Our target is an RF-1 domain-containing protein from Lentisphaerota.

Target sequence: MENRDDFLKLDDSALSACCELEFFKGSGNGGQKRNKTSSAVRVHLKAFDLSASDCTERSQHRNRANALAKLRHSLALTVRETPAEPPERMECALNHPSYPLFLAHLLDVAAEQGWELKPAAARLGVTPTALVKLFARDPALWTHVNAARTAAGLPALRRP

Starting nanobody, numbered sequentially along the chain: QVQLVESGGGLVQAGASLRLSCAASGSIDDINIPIMGWYRQAPGKQRELVAAIIIGDGSTNYADSVKGRFTISRDRAKNMVYLQMNSLKPEDTAVYYCNFHYLEFYQAFDSWGQGTQVTVSS

This is the structural model for those sequences.
Amino acid sequence: MENRDDFLKLDDSALSACCELEFFKGSGNGGQKRNKTSSAVRVHLKAFDLSASDCTERSQHRNRANALAKLRHSLALTVRETPAEPPERMECALNHPSYPLFLAHLLDVAAEQGWELKPAAARLGVTPTALVKLFARDPALWTHVNAARTAAGLPALRRP
Amino acid sequence: QVQLVESGGGLVQAGASLRLSCAASGSIDDINIPIMGWYRQAPGKQRELVAAIIIGDGSTNYADSVKGRFTISRDRAKNMVYLQMNSLKPEDTAVYYCNFHYLEFYQAFDSWGQGTQVTVSS
Repeated sequence: MENRDDFLKLDDSALSACCELEFFKGSGNGGQKRNKTSSAVRVHLKAFDLSASDCTERSQHRNRANALAKLRHSLALTVRETPAEPPERMECALNHPSYPLFLAHLLDVAAEQGWELKPAAARLGVTPTALVKLFARDPALWTHVNAARTAAGLPALRRP
Repeated sequence: QVQLVESGGGLVQAGASLRLSCAASGSIDDINIPIMGWYRQAPGKQRELVAAIIIGDGSTNYADSVKGRFTISRDRAKNMVYLQMNSLKPEDTAVYYCNFHYLEFYQAFDSWGQGTQVTVSS
């Protein structure tokens, strides 16, 4: 299993099995030390050399789920696949389980179009204004798109 | 928080070569560094892109003024990026800045080095 989408389609159990897991003491403030001892979780997906961690919950199980969600989001943002295939629908709630896959495909199209707004919007079947709004609702996505545009020699987008 | 350290700048004659290096250090355990780049700023001018690597698709981008003369590369294991600058011209004189765009806990950040001076005499 080597493709980005294959990992993004896995449930937590299967994705966790593809990762190296580390359990550690959280570095956060407050709470009892005993309740935070070794409850923090780091996951490392070797296939793409990506890591994520979480220590916000008392339960190691919940922290693992949070770390895997962060990993999926990071994988969708940072790894492109070609040829780009647009999302089937140009809407997906940020908290929906399919959001990482939606995000990944959205960005594949944007990257294939050289991060230029108008060609990307045209390929996605939306207006440039609608595309900017899609980027803006996810702060990490927004910052990433603008970093990629800057690296491509384009001006940064302005928030709508 | 990623800290960046540039090295390799200096004073050289036109036609010479320099190799700039940029190392990321600090709390990097959960940091994914998807875009790395070099920018430069000459006196009285705005900072401009020199070269960038977009990690996810492996693409590189170069300013027209440096194509064929400069090569960006990276060492993935060490979180290092390099700029090989060949056939240097006086117009390449600038402060060169390293940039890492990275992700931490659902948030994206840009980190910049403090810059290294490159001066090319005619």

Every structure and binding effect we discuss is computed, and none is measured.

## Design 1

We begin with serine in place of the binder's Asp30 and glutamine in place of His101. Predicted recognition of the target is far poorer than in the starting design. Asp30, in CDR1, forms a salt bridge with target Arg42, which neutral serine cannot do, and His101, in CDR3, hydrogen-bonds to target His144. The variant cannot be placed reliably, so either loss could matter.

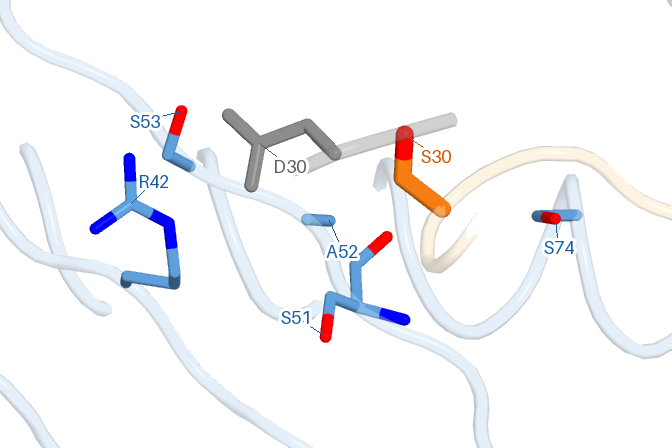
Serine in place of Asp30, overlaid on the earlier pose near target Arg42 and Ser53, with the old side chain gray, the new one orange and target residues blue. Only one of the repeated predictions is pictured each time, with dashes for its possible hydrogen bonds; the text follows the consensus of the predictions, so the two can differ.

## Design 2

Next, CDR3 takes histidine in place of Leu103, isoleucine in place of Tyr106 and tyrosine in place of Ala108. Versus the working design, still our starting sequence, this is predicted to bind worse. His103 loses target Leu77, and Ile106 leaves target Lys70 and His73. Bulky Tyr108 reaches target His144 while the binder's His101 loses its hold there, which suggests crowding.

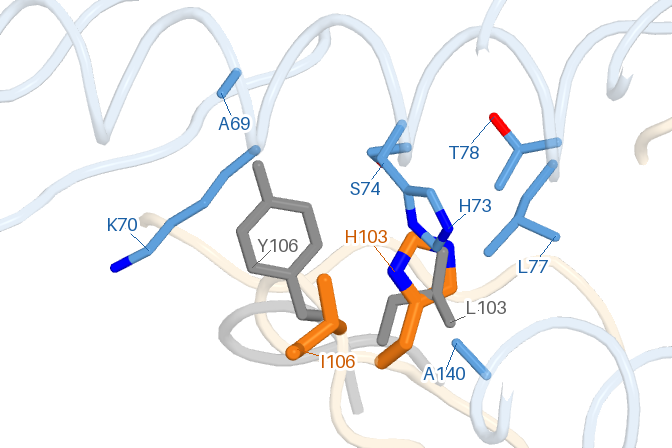
Isoleucine in place of Tyr106 and histidine in place of Leu103, near target Lys70, His73 and Leu77.

## Design 3

With leucine in place of Asn32, isoleucine in place of Asn61 and phenylalanine in place of Tyr106, the binder is predicted to fall far short of the working design. The original residues hydrogen-bond to the target's backbone at Ser51, Ala151 and Ala152, and Lys70, respectively. None of the new side chains can do that, though no dependable pose shows what happens instead.

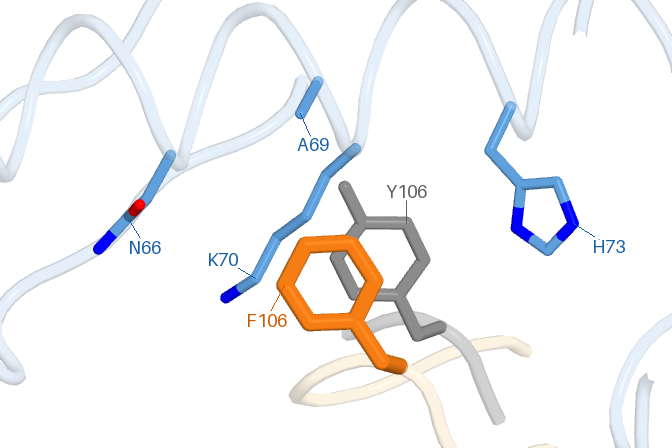
Phenylalanine in place of Tyr106, near target Lys70 and His73.

## Design 4

Now take glutamate in place of Ile35, leucine in place of Asp57 and methionine in place of Asn61. Predicted engagement of the target wanes sharply. The pose is uncertain, but Ile35 normally lies against target His144, Ala147 and Ala148, where burying a charge could be costly. CDR2 also gives up an acid beside target Arg80 and the hydrogen-bonding amide at 61.

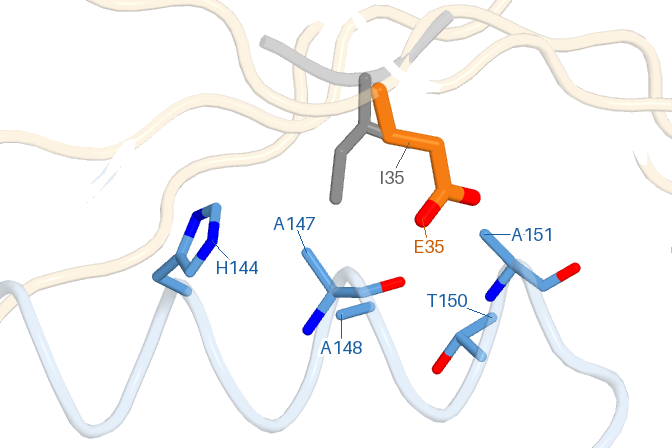
Glutamate in place of Ile35, overlaid on the earlier pose near target His144, Ala147 and Ala148.

## Design 5

Here CDR1 has aspartate in place of Asn32, phenylalanine in place of Pro34 and leucine in place of Ile35. The predicted bond with the target is much weaker than in the working design. Pro34 and Ile35 both touch target His144, so new shapes may fit poorly, and aspartate brings charge near target Leu50. Without a trustworthy pose, these remain guesses.

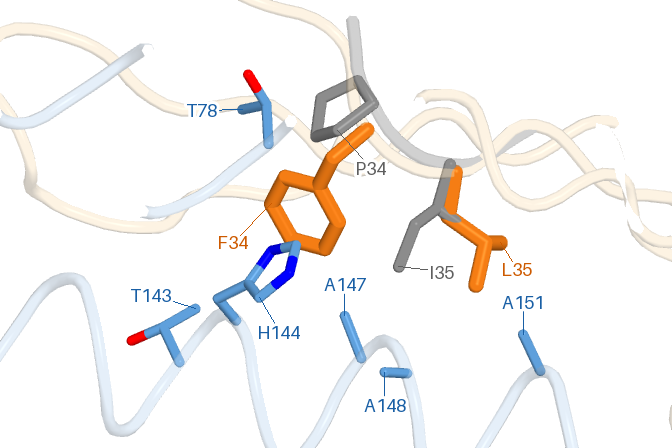
Phenylalanine in place of Pro34 and leucine in place of Ile35, overlaid on the earlier pose near target Thr78 and His144.

## Design 6

We turn to histidine in place of Asn32 and serine in place of Gly56, and get a far looser predicted binder. Asn32 hydrogen-bonds to target Ser51 and Ser74, while Gly56, in CDR2, pairs backbone to backbone with target Thr78. Either geometry might be disturbed, but no clear binding mode emerges.

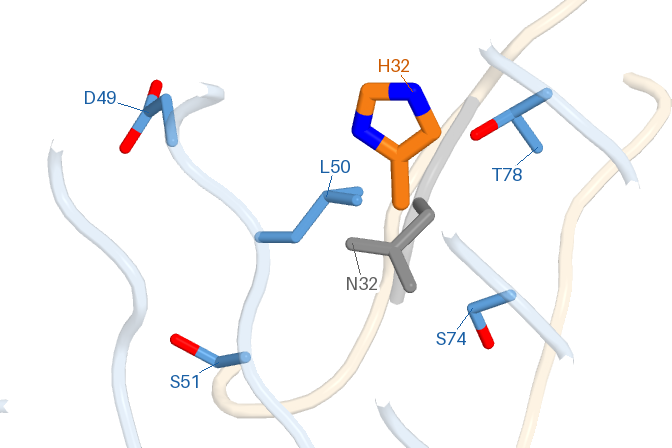
Histidine in place of Asn32, near target Leu50, Ser51 and Ser74.

## Design 7

With histidine in place of Asp57 and isoleucine in place of Ala108, predicted recognition is much poorer. Histidine removes the negative charge beside target Arg80, and isoleucine adds bulk where alanine meets target Ala140 and Thr143. The model settles on no arrangement that could separate these effects.

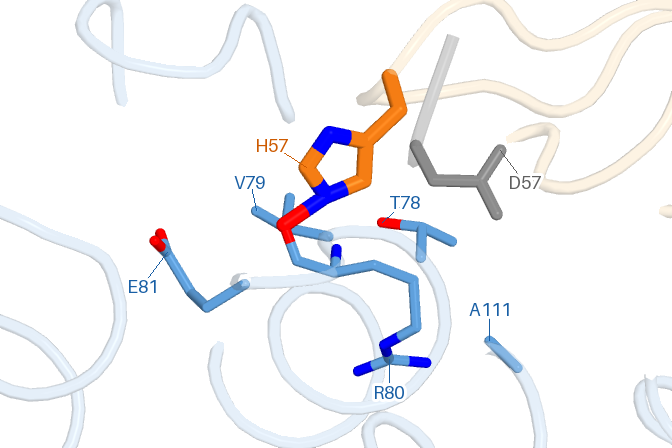
Histidine in place of Asp57, near target Arg80 and Glu81.

## Design 8

Versus the working design, glutamine in place of Asp30 with methionine in place of Asn61 is predicted to bind far worse. Glutamine has no charge to offer target Arg42, and methionine cannot replace the amide's bonds to target Ala151 and Ala152. We infer this from the old contacts, since the new pose is unreliable.

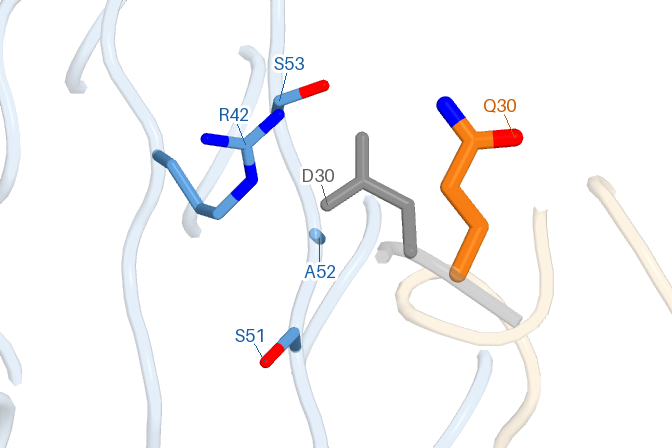
Glutamine in place of Asp30, overlaid on the earlier pose near target Arg42 and Ser53.

## Design 9

With phenylalanine in place of Ile35 and valine in place of Ala108, the modelled binder badly underperforms the working design. Both mutations enlarge side chains facing the target's helical stretch from Ala140 to Ala148. Space may be tight there, although we have no credible pose to confirm a clash.

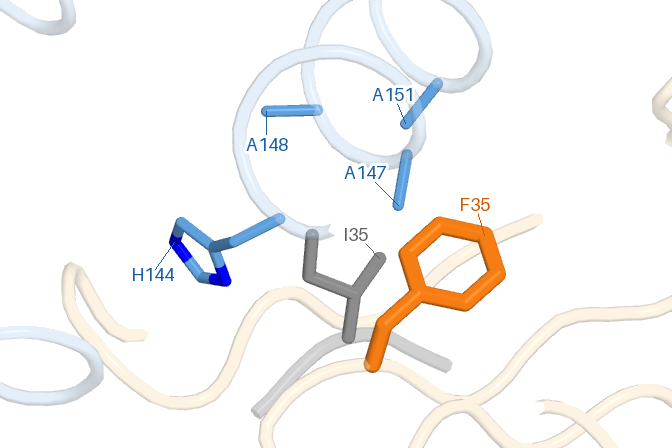
Phenylalanine in place of Ile35, near target His144, Ala147 and Ala148.

## Design 10

Now consider glutamine in place of Asn32 and phenylalanine in place of Ile54. Predicted engagement intensifies greatly. In CDR2, Ile54 touches only target Ala151, whereas the phenylalanine ring also covers Trp115, Ala148 and Ala152. Gln32 gives up the old hydrogen bonds and rests against target Leu50 and Thr78. Better hydrophobic burial is a plausible explanation, but neither mutation is isolated. Both enter the working design.

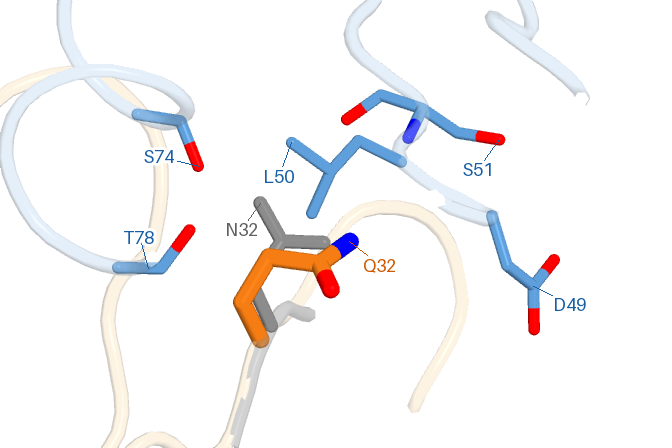
Glutamine in place of Asn32, near target Leu50, Ser51 and Thr78.

## Design 11

Next come tyrosine in place of Phe54, tyrosine in place of Phe105 and asparagine in place of Tyr106. The predicted bond is far weaker than in our updated working design. Tyr54 adds hydrogen bonds to the target's backbone at Ala148 and Ala152, and Tyr105 stays on target Lys70. Asn106, however, loses Lys70 and only grazes target His73. Extra hydrogen bonds need not mean a better design.

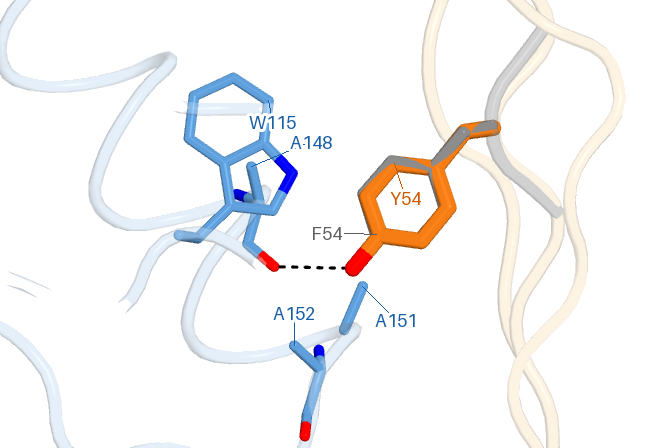
Tyrosine in place of Phe54, near target Trp115, Ala148 and Ala152.

## Design 12

We evaluate histidine in place of Gly56, tyrosine in place of Asn61 and phenylalanine in place of Leu103, and the predicted result is a much looser binder. Rings replace residues that meet the target at Arg80, at Ala151 and Ala152, and at Leu77 and Thr78, respectively. With the placement unresolved, we cannot say which is responsible.

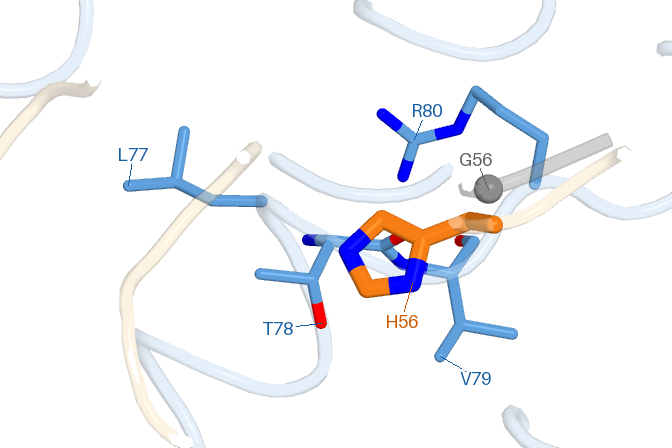
Histidine in place of Gly56, overlaid on the earlier pose near target Thr78 and Arg80.

## Design 13

With asparagine in place of Asp30, valine in place of Leu103 and proline in place of Ala108, predicted recognition is poorer. Asn30 trades the salt bridge to target Arg42 for a hydrogen bond to target His44. The shorter Val103 loses target Leu77, while Pro108 keeps alanine's contacts. Backbone bonds to target Arg80 and Lys70 also disappear, so the cost may be spread out.

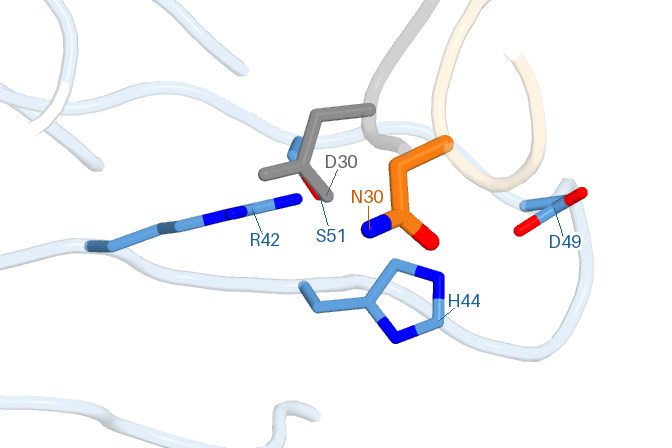
Asparagine in place of Asp30, with the old binder overlaid on the new pose, near target Arg42 and His44.

## Design 14

Versus the working design, valine in place of Phe54 with threonine in place of Ala108 is predicted to bind much worse. Valine is probably too short to span target Trp115 and the neighboring alanines, and threonine adds a polar branch near target Ala140. The docking is too uncertain to test either idea.

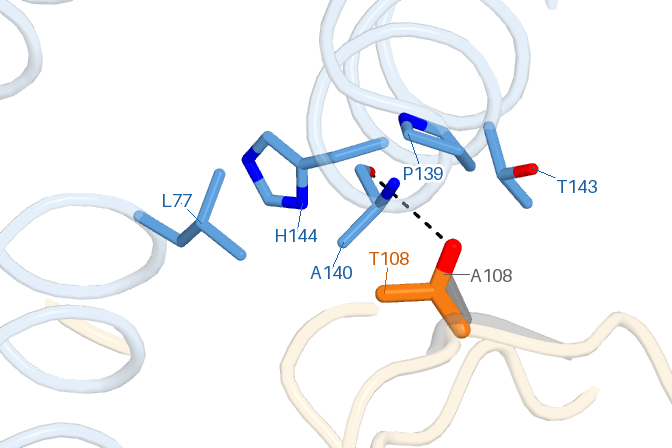
Threonine in place of Ala108, near target Ala140 and Thr143.

## Design 15

With tyrosine in place of Gly56 and proline in place of Asn61, the modelled binder appears to outbind the working design. Tyr56 gives up glycine's backbone bond but lies against target Arg80, Ala111 and Trp115, hydrogen-bonding to the tryptophan. Pro61 only brushes target Ala151, and the binder's Asp57 leaves target Arg80. The new aromatic surface may outweigh those losses. We carry both mutations forward.

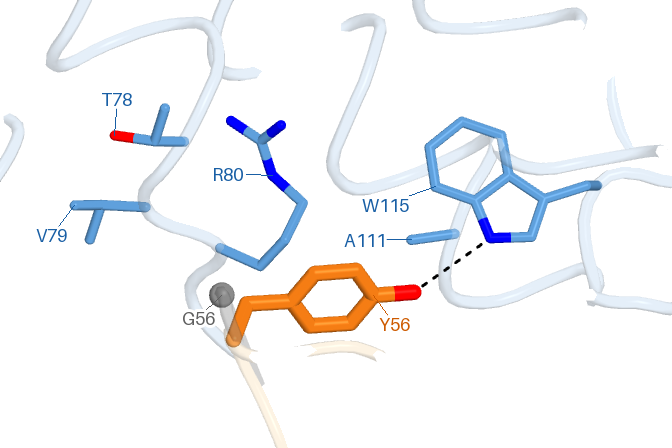
Tyrosine in place of Gly56, near target Arg80, Ala111 and Trp115.

## Design 16

Now we have asparagine in place of Gln32, glutamine in place of Pro34 and aspartate in place of Tyr106. Predicted engagement drops steeply. Yet Asn32 regains its hydrogen bond to target Ser74, and Gln34 bonds to target His144 and the Leu77 backbone. Asp106 stays against target Lys70 and His73, though without tyrosine's backbone bond. These contacts do not explain so large a fall.

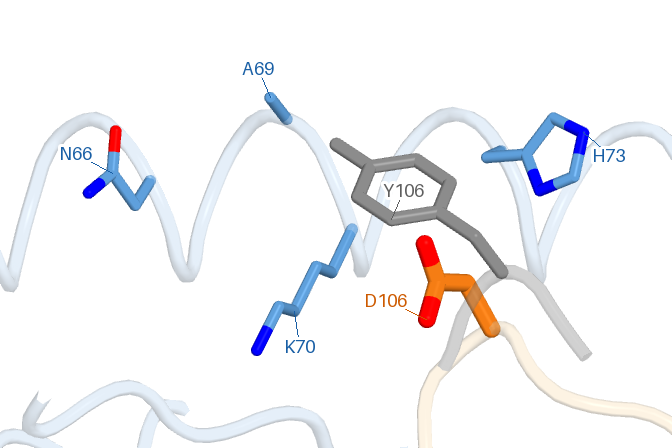
Aspartate in place of Tyr106, near target Lys70 and His73.

## Design 17

Take glutamine in place of Pro34 and aspartate in place of Tyr106 again, this time with asparagine in place of Pro61. The predicted bond is stronger than in the working design. Asn61 restores hydrogen bonds to the target's backbone at Ala151 and Ala152, Gln34 bonds to target Thr78, and Asp106 may suit the positive charge of target Lys70. This differs from the previous variant only in having Gln32 and Asn61, so one or both matter greatly here. All three mutations stay.

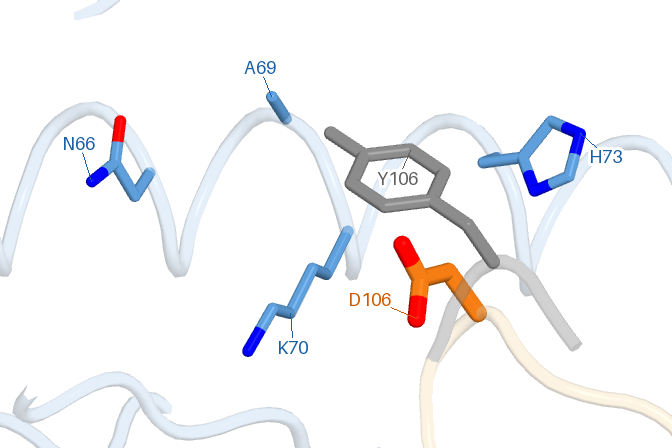
Aspartate in place of Tyr106, beside target Ala69, Lys70 and His73.

## Design 18

Here we evaluate arginine in place of Tyr56 and phenylalanine in place of Asp106, and obtain a looser predicted binder than the working design. Arg56 leaves target Trp115 and Arg80, perhaps repelled by the like charge, and hydrogen-bonds to target Phe48 and Thr78. Phe106 loses target His73, and the binder's Gln34 loses its bond to Thr78.

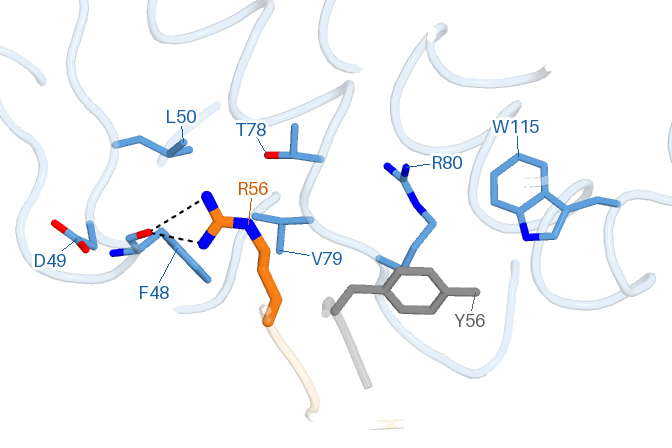
Arginine in place of Tyr56, near target Phe48, Thr78, Arg80 and Trp115.

## What the target wants

Design 17 is the best overall, with a confidently modelled interface and far better predicted binding than the start. Its new residues are Gln32, Gln34, Phe54, Tyr56 and Asp106.

Final sequence: QVQLVESGGGLVQAGASLRLSCAASGSIDDIQIQIMGWYRQAPGKQRELVAAIFIYDGSTNYADSVKGRFTISRDRAKNMVYLQMNSLKPEDTAVYYCNFHYLEFDQAFDSWGQGTQVTVSS

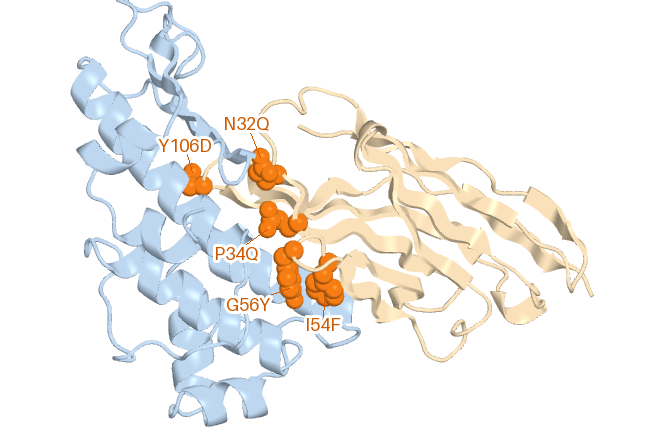
The final complex, with the target pale blue, the binder pale orange and side chains that differ from the start as orange spheres.

The predictions favor aromatic rings at binder positions 54 and 56, around target Trp115, and aliphatic Ile35 and Leu103 against the target's helices. They favor an acid at 30 for target Arg42, and histidine at 101 for target His144. Amides at 32, 34 and 61 supply hydrogen bonds to the target's Asp49 backbone, Thr78, and Ala151 and Ala152 backbone, respectively. Position 106 accepts tyrosine or aspartate against target Lys70 and His73.

They argue against neutralizing Asp30, reshaping Ile35, shortening Phe54, putting arginine at 56 or enlarging Ala108. Since every mutation arrives with others, these preferences rest on combinations and remain inferences for any single position.